# Tuning a minibinder against single-stranded DNA-binding protein

The binder covers a surface of single-stranded DNA-binding protein built mostly from β-strands, where charged and polar side chains lie among exposed aromatic rings. All structures and binding effects described here are computed, and none has been measured.

Target sequence: MAGSLNKVILIGNVGRDPEIRTTGEGKKIINLSLATTETWKDRITSERKERTEWHRVVIFSEGLVSIVERYVTKGSKLYIEGSLQTRKWNDNSGQEKYTTEVVLQNFNSQLILLDHKNSNQNTQGSGHHEYKYPETKNHSFDHSDLDDEIPF

Starting binder: SEEEELRAEAEEFIAMLRSGELEYTDESIYALPDFGFRIAPLEDAVRRAAGGPRERRAFRRFERRMDRLWERLSRALDRAEARARRRRQ

Co-folded model of the target and the binder:
């Protein structure tokens, strides 16, 4: 019964704002593109080399969906734990396709924002991280002490 | 170009949602094209190639075009989901 492990751990940056899809029951599902970059120095030439891999991440966990929807944007740095799944589907021409994804589905999954000091997981709306609610507009408002902007 | 191909695929997808040729269902949401996974590597490649001020300006224009495309895709999905919900009533 026991004796297998299906766990993926990634630290990387989000490539585009999360894509949210809603089921008929109202459950939200999030798709992310997450980039991991490896760098090294070539032993022969001493040139710096880079390799970036892009990962499909799918989030079903309701608690994590809420965090991502509120705080994760293009460029956000994340730590995630999930599992590998490969799903089969048919495209519009009827051809079978296979897609491998990292899935965050249950209480064994984790997601942590890594690119902020002032953000808490679910309790703060804003801070110095990149995520921001789109209520703001072009404006010049000024407040010296806290540097919060207000519309004029 | 890759941008032109991406845009053509996105436009076709939007049209299929509007016509009902592609229905928004619990099964189909997994089969929908993953445009984020298409856009992100392309944007990253263009950004990494932008070395001077002219190229950085061109990247910003490209990025704005991708942002607009993303918004259109999101709106099309929202409308399709709303339409599917109305049919259940």
């Amino acid at each position: 019964m026991a004796g297998s492990l299906n766990k993926v751990i990634l630290i990387g940056n989000v490539g585009r704002d999360p894509e949210i899809r809603t089921t008929g029951e109202g459950k939200k599902i999030i798709n992310l593109s997450l980039a991991t970059t490896e760098t090294w120095k070539d032993r022969i030439t001493s040139e710096r080399k880079e390799r970036t891999e892009w990962h499909r991440v799918v989030i079903f966990s309701e608690g994590l969906v809420s965090i991502v929807e509120r705080y994760v944007t293009k460029g956000s740095k994340l730590y995630i734990e999930g599992s590998l799944q490969t799903r089969k589907w048919n495209d519009n021409s009827g051809q079978e396709k296979y897609t491998t994804e990292v899935v965050l589905q249950n209480f064994n999954s984790q997601l942590i924002l890594l690119d902020h000091k002032n953000s808490n997981q679910n309790t703060q709306g804003s801070g110095h991280h990149e995520y921001k609610y789109p209520e703001t507009k072009n404006h010049s408002f000024d407040h010296s002490d806290l540097d919060d902007e207000i519309p004029f | 170009s890759e941008e032109e191909e991406l845009r053509a695929e996105a436009e076709e997808f939007i049209a299929m949602l509007r016509s009902g040729e592609l229905e928004y269902t619990d099964e189909s949401i997994y089969a929908l094209p993953d445009f984020g996974f298409r856009i992100a590597p392309l944007e990253d490649a263009v950004r990494r190639a932008a070395g001077g001020p002219r190229e950085r300006r061109a990247f910003r224009r490209f990025e704005r075009r991708m942002d607009r495309l993303w918004e259109r895709l999101s709106r099309a999905l929202d409308r399709a989901e709303a339409r599917a919900r109305r049919r259940r009533q």

Each variant adds mutations to the running best and is compared with it. Mutated positions always belong to the binder.

## A to M at position 31, L to M at position 77

Neither A31 on helix 2 nor L77 on helix 3 touches the target steadily. What do methionines do here?

The calculation favors this variant, which becomes the running best. M31 grazes target N92 and M77 grazes target R21. Longer reach may help, though such light contacts explain little.

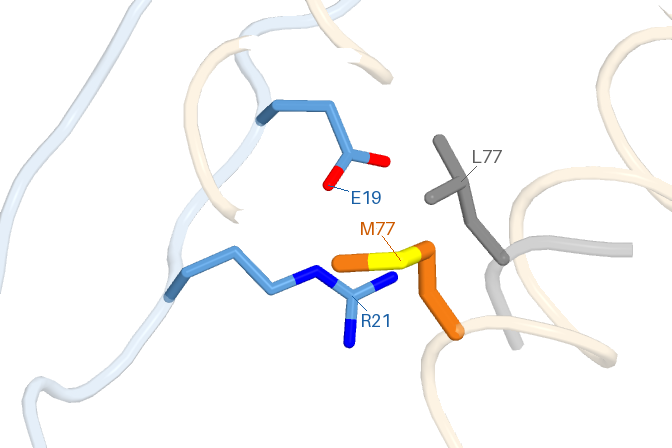
L to M at position 77 near target E19 and R21, with the old side chain gray, the new one orange and target residues blue. Here and below, any dashes link polar atoms that lie close in one sampled model; the discussion ignores those that don't recur across predictions.

## F to G at position 37, D to Y at position 44

On helix 2, F37 lies against target S33, W54, H55 and R56, while D44 touches target W54. What happens when one ring goes and another arrives?

The modelled interface deteriorates sharply, and the binder shifts. Y44 hydrogen-bonds to target E50 and T52, but G37 makes only a backbone hydrogen bond to target S33. Emptying position 37 may be costly, and glycine also tends to destabilize helices.

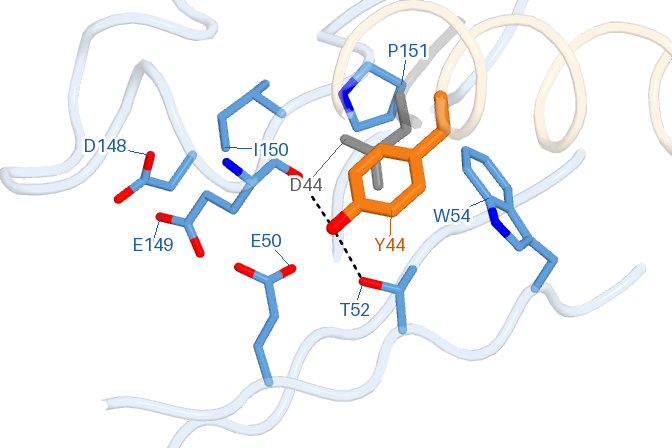
D to Y at position 44, with target E50, T52, W54 and P151.

## F to H at position 37, I to F at position 39

F37 covers the patch around target W54, and I39 rests on target R16. Do different rings matter?

The modelled interaction is essentially unchanged, so the running best stays. H37 keeps most of the packing and hydrogen-bonds to target S33, while F39 still meets target R16. Both apparently fill their predecessors' roles.

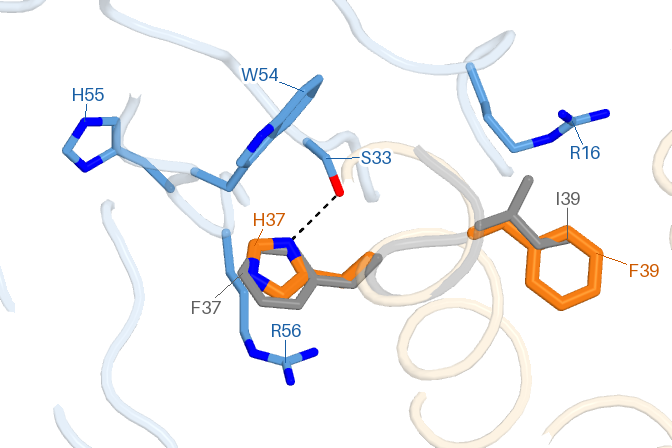
F to H at position 37 and I to F at position 39, with target R16, S33, W54 and R56.

## I to Y at position 29, L to F at position 32

On helix 2, I29 contacts target R21 and T23, and L32 contacts target E19. How do aromatics compare?

The modelled interaction gets weaker. Y29 trades target T23 for target I29, and F32 only brushes target E19. One or both rigid rings may fit less closely than the aliphatic chains.

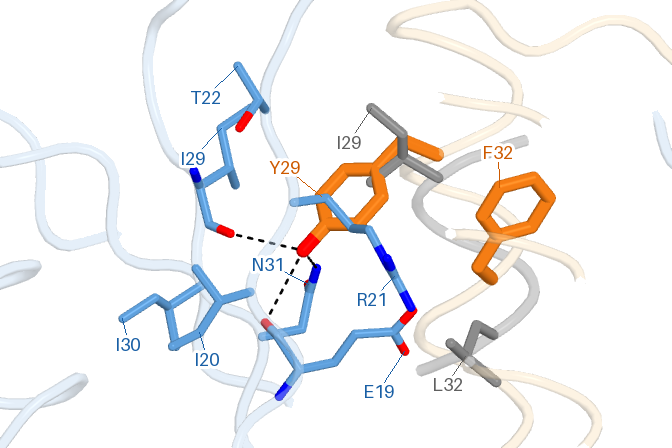
I to Y at position 29 and L to F at position 32, with target E19, R21 and I29.

## R to K at position 60, E to D at position 63

On helix 3, R60 has no lasting target contact, while E63 forms a salt bridge with target K74. What follows from these charge-preserving mutations?

The calculation shows no real preference. K60 stays out of contact and D63 keeps the bridge, suggesting that either acid can reach.

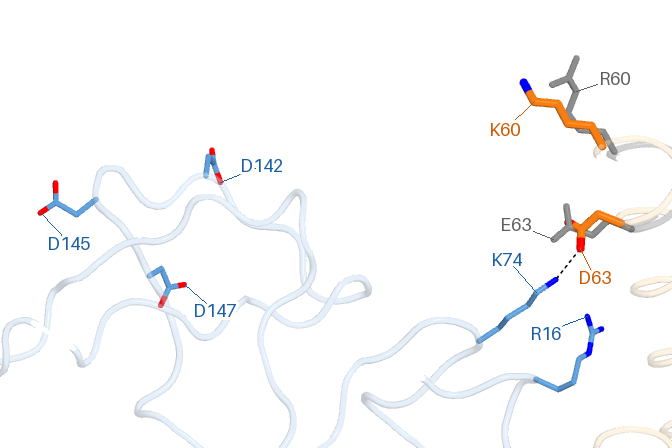
R to K at position 60 and E to D at position 63, with target R16 and K74.

## Y to E at position 30, P to H at position 33

On helix 2, Y30 touches target N31, V58 and R87, and P33 touches target N31. How do an acid and a histidine fare?

The modelled interface holds level, and neither mutation is kept. E30 forms a salt bridge with target R87 but sits near the like-charged target E101. H33 adds target E19, while neighboring binder residues lose target T23. Gains and losses may cancel.

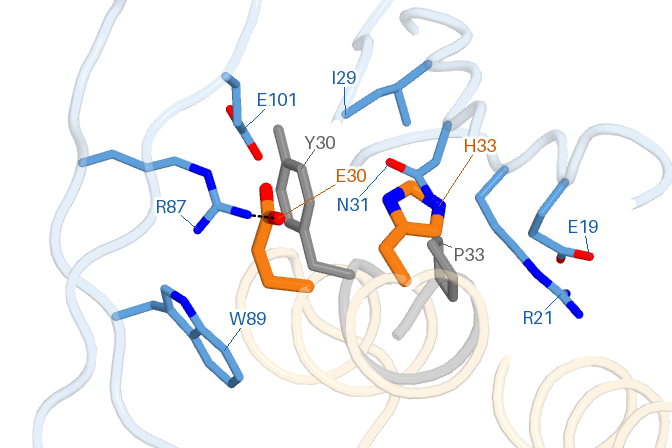
Y to E at position 30 and P to H at position 33, with target E19, N31, R87 and E101.

## F to Y at position 37, A to V at position 40

F37 adjoins target W54, and A40, a turn along, nestles against target G15, R16 and W54. What does a little extra bulk do?

This variant is strongly disfavored by the calculation, which finds no reliable placement for it. With no new contacts to inspect, crowding by the added hydroxyl or the branched valine is only a guess.

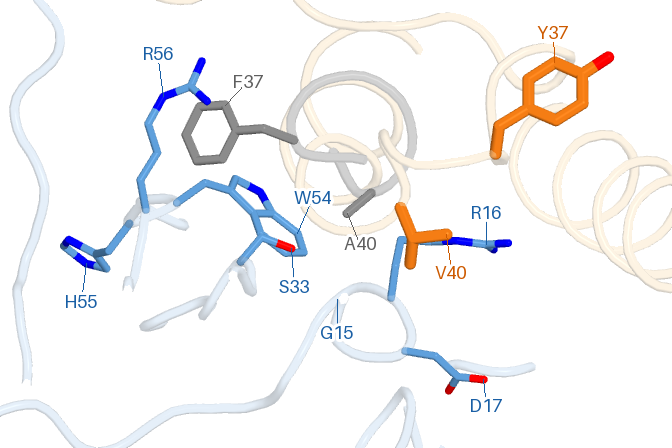
F to Y at position 37 and A to V at position 40, overlaid on the earlier pose near target G15, R16, S33 and W54.

## D to N at position 26, W to N at position 70

D26 on helix 2 touches target T23 and hydrogen-bonds to the backbone of target G24. W70 on helix 3 leans on target E19. What changes with two asparagines?

The modelled interaction gets much weaker, and the binder slides. N70 hydrogen-bonds to target E19, but N26 lacks the backbone bond and binder E63 loses its salt bridge. The missing acid or the loss of nonpolar bulk could be responsible.

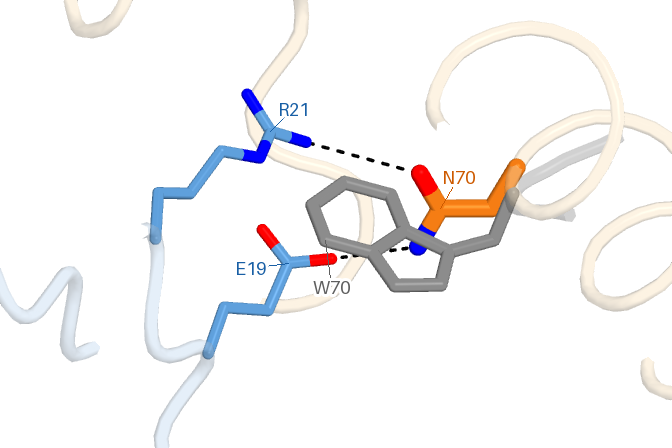
W to N at position 70 near target E19 and R21, with the old binder overlaid on the new pose.

## M to R at position 16, P to F at position 33

M16 on helix 1 skims target N92, and P33 rests on target N31. What is the effect of larger side chains?

The modelled interface improves, making this the running best. Binder R16 hydrogen-bonds to both side chain and backbone of target N92, and F33 spreads over target E19, R21, I29 and N31. Binder M31 now reaches target W89 and D91. The new hydrogen bonds and the broad ring contact may both contribute.

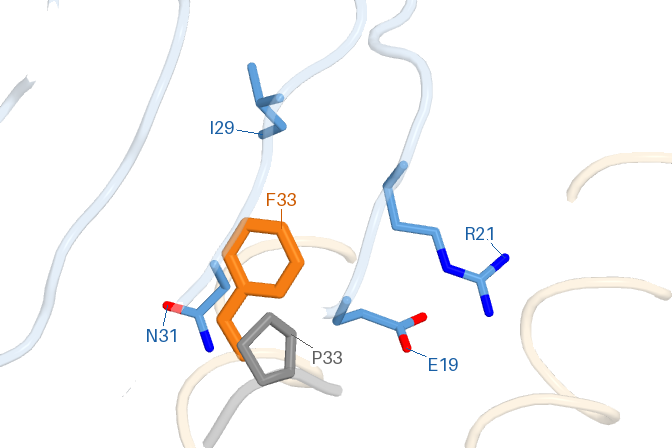
P to F at position 33, with target E19, R21, I29 and N31.

## R to E at position 61, S to E at position 74

On helix 3, R61 makes no steady target contact, while S74 hydrogen-bonds to target R21. What does added negative charge do?

Predicted binding hardly moves, and the running best stands. E61 remains out of contact. E74 keeps a backbone hydrogen bond to target R21 but forms no salt bridge, so the charge seems to go unused.

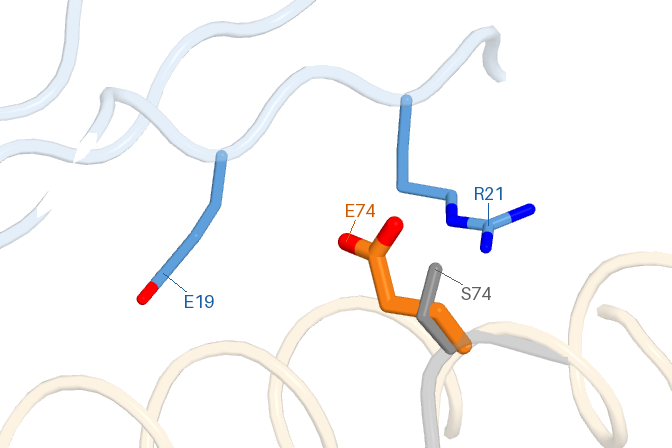
S to E at position 74, with target E19 and R21.

## F to N at position 37, W to M at position 70

F37 still covers target S33, W54, H55 and R56, and W70 touches target E19. What comes of removing both rings?

The modelled interaction gets stronger, and this variant becomes the running best. N37 hydrogen-bonds to target N31 and S33 while still touching target R56. M70 lightly meets target R16 and E19. An amide plausibly suits these polar strand residues, though its effect cannot be separated from the methionine's.

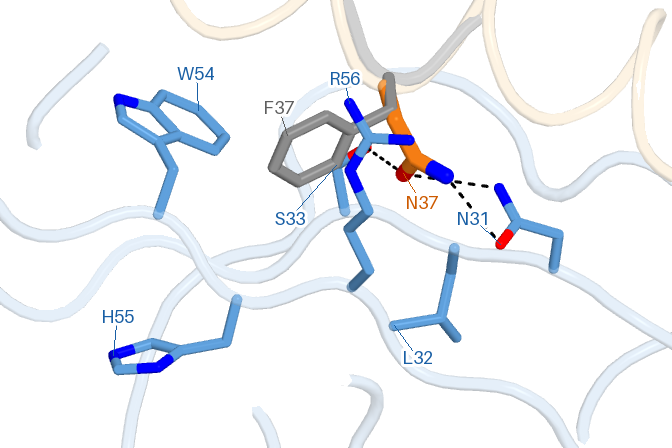
F to N at position 37, with target N31, S33, W54 and R56.

## M to A at position 31, F to Q at position 33

M31 contacts target W89, D91 and N92, and F33 spans target E19, R21, I29 and N31. How do alanine and glutamine compare?

The calculation strongly disfavors the pair and yields no dependable pose. Stripping nonpolar surface from two neighboring contact points is a likely cause.

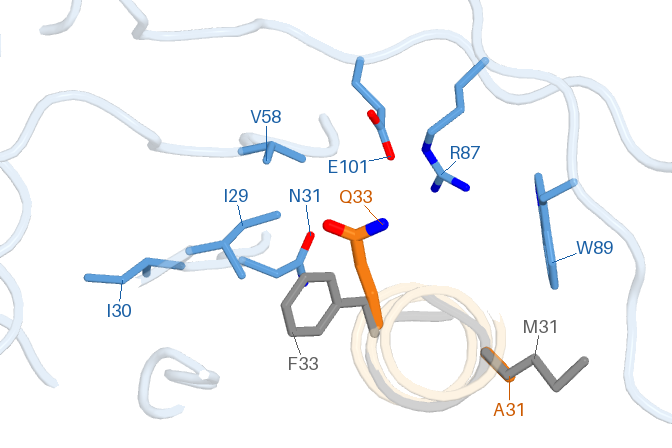
M to A at position 31 and F to Q at position 33, overlaid on the earlier pose near target I29, N31 and W89.

## F to V at position 33, S to W at position 74

F33 and S74 both meet target R21, by packing and hydrogen bonding respectively. What if one shrinks and the other grows?

The modelled interface deteriorates greatly, leaving no trustworthy placement. Valine may cover too little of the target, and tryptophan may crowd the arginine.

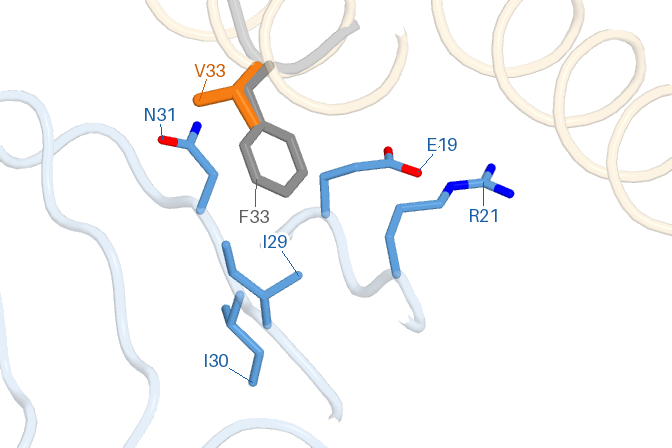
F to V at position 33, overlaid on the earlier pose near target E19, R21, I29 and N31.

## L to K at position 32, F to V at position 33

L32 lies on target E19 and R21, beside F33. What does valine do when paired with lysine?

The modelled interaction weakens. K32 forms a salt bridge with target E19 but approaches the positive target R21, and V33 misses target R21 and I29. Repulsion and lost packing probably outweigh the bridge. A pose survives here with V33, hinting that W74 added to the previous variant's trouble.

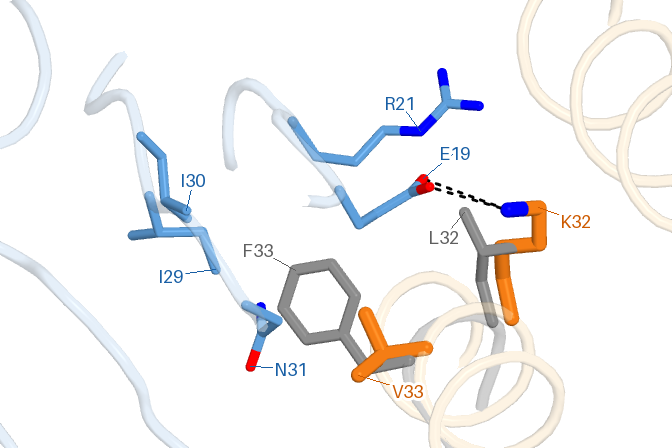
L to K at position 32 and F to V at position 33, with target E19, R21, I29 and N31.

## I to V at position 39, E to D at position 63

I39 touches target R16, and E63 pairs with target K74. Does trimming a carbon from each matter?

The calculation rates the variant about equal, and it is not carried forward. Both contacts persist, so these positions appear to tolerate shorter side chains.

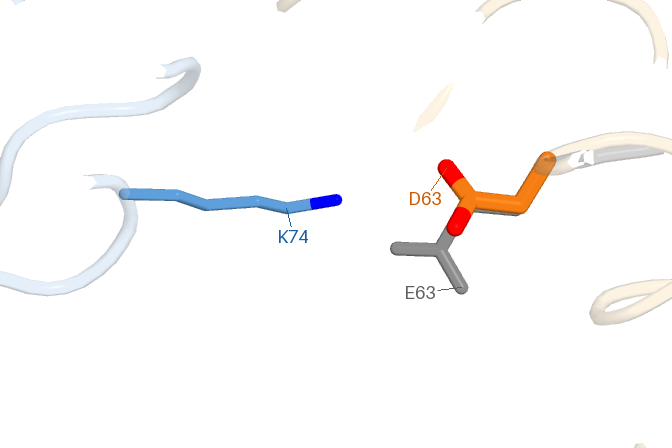
E to D at position 63, with target K74.

## D to K at position 34, R to M at position 47

On helix 2, D34 forms a salt bridge with target R56 and touches target W89, while R47 hydrogen-bonds to the backbone of target F152. What happens when one charge is reversed and the other removed?

Predicted binding gets far weaker, and the binder adopts a different pose. K34 meets target Q110 and I112, and M47 has no steady partner. Repulsion from target R56 may drive the move, compounded by the lost hydrogen bond.

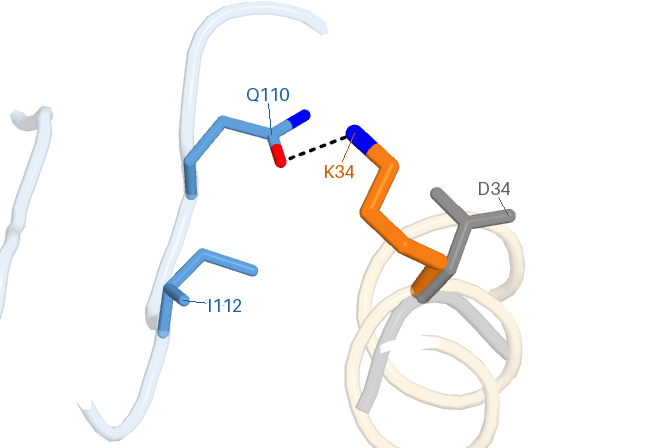
D to K at position 34 near target Q110 and I112, with the old binder overlaid on the new pose.

## The resulting design

The overall best is the variant that introduces N37 and M70, and it also carries R16, M31, F33 and M77. The calculation strongly favors it over the starting binder and predicts its interface with confidence.

Final binder: SEEEELRAEAEEFIARLRSGELEYTDESIYMLFDFGNRIAPLEDAVRRAAGGPRERRAFRRFERRMDRLMERLSRAMDRAEARARRRRQ

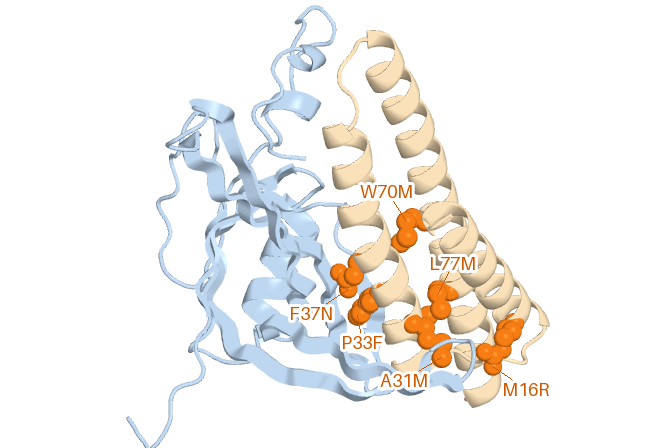
The final complex, with the target pale blue, the binder pale orange and side chains that differ from the start as orange spheres.

## What this target wants

Helix 2 carries most of the modelled interface. The predictions favor a broad aromatic at position 33 over target E19, R21, I29 and N31, with aliphatic chains at 29 and 32 and methionine at 31 against target W89. They favor asparagine at 37 for hydrogen bonds to target N31 and S33, and arginine at 16 for target N92. Because mutations come in pairs, each individual preference is an inference.

Around this core, binder D34 pairs with target R56, while binder E43, E63 and D67 meet target R16 and K74. Binder A40, P41 and D44 lie against target W54, and binder R47 holds the backbone of target F152. Positions 39 and 63 accept conservative changes.

The predictions argue against lysine at 32 or 34 near target arginines, valine or glutamine at 33, glycine or tyrosine at 37, and extra bulk at 40 or 74. They also caution against giving up D26 or placing asparagine at 70.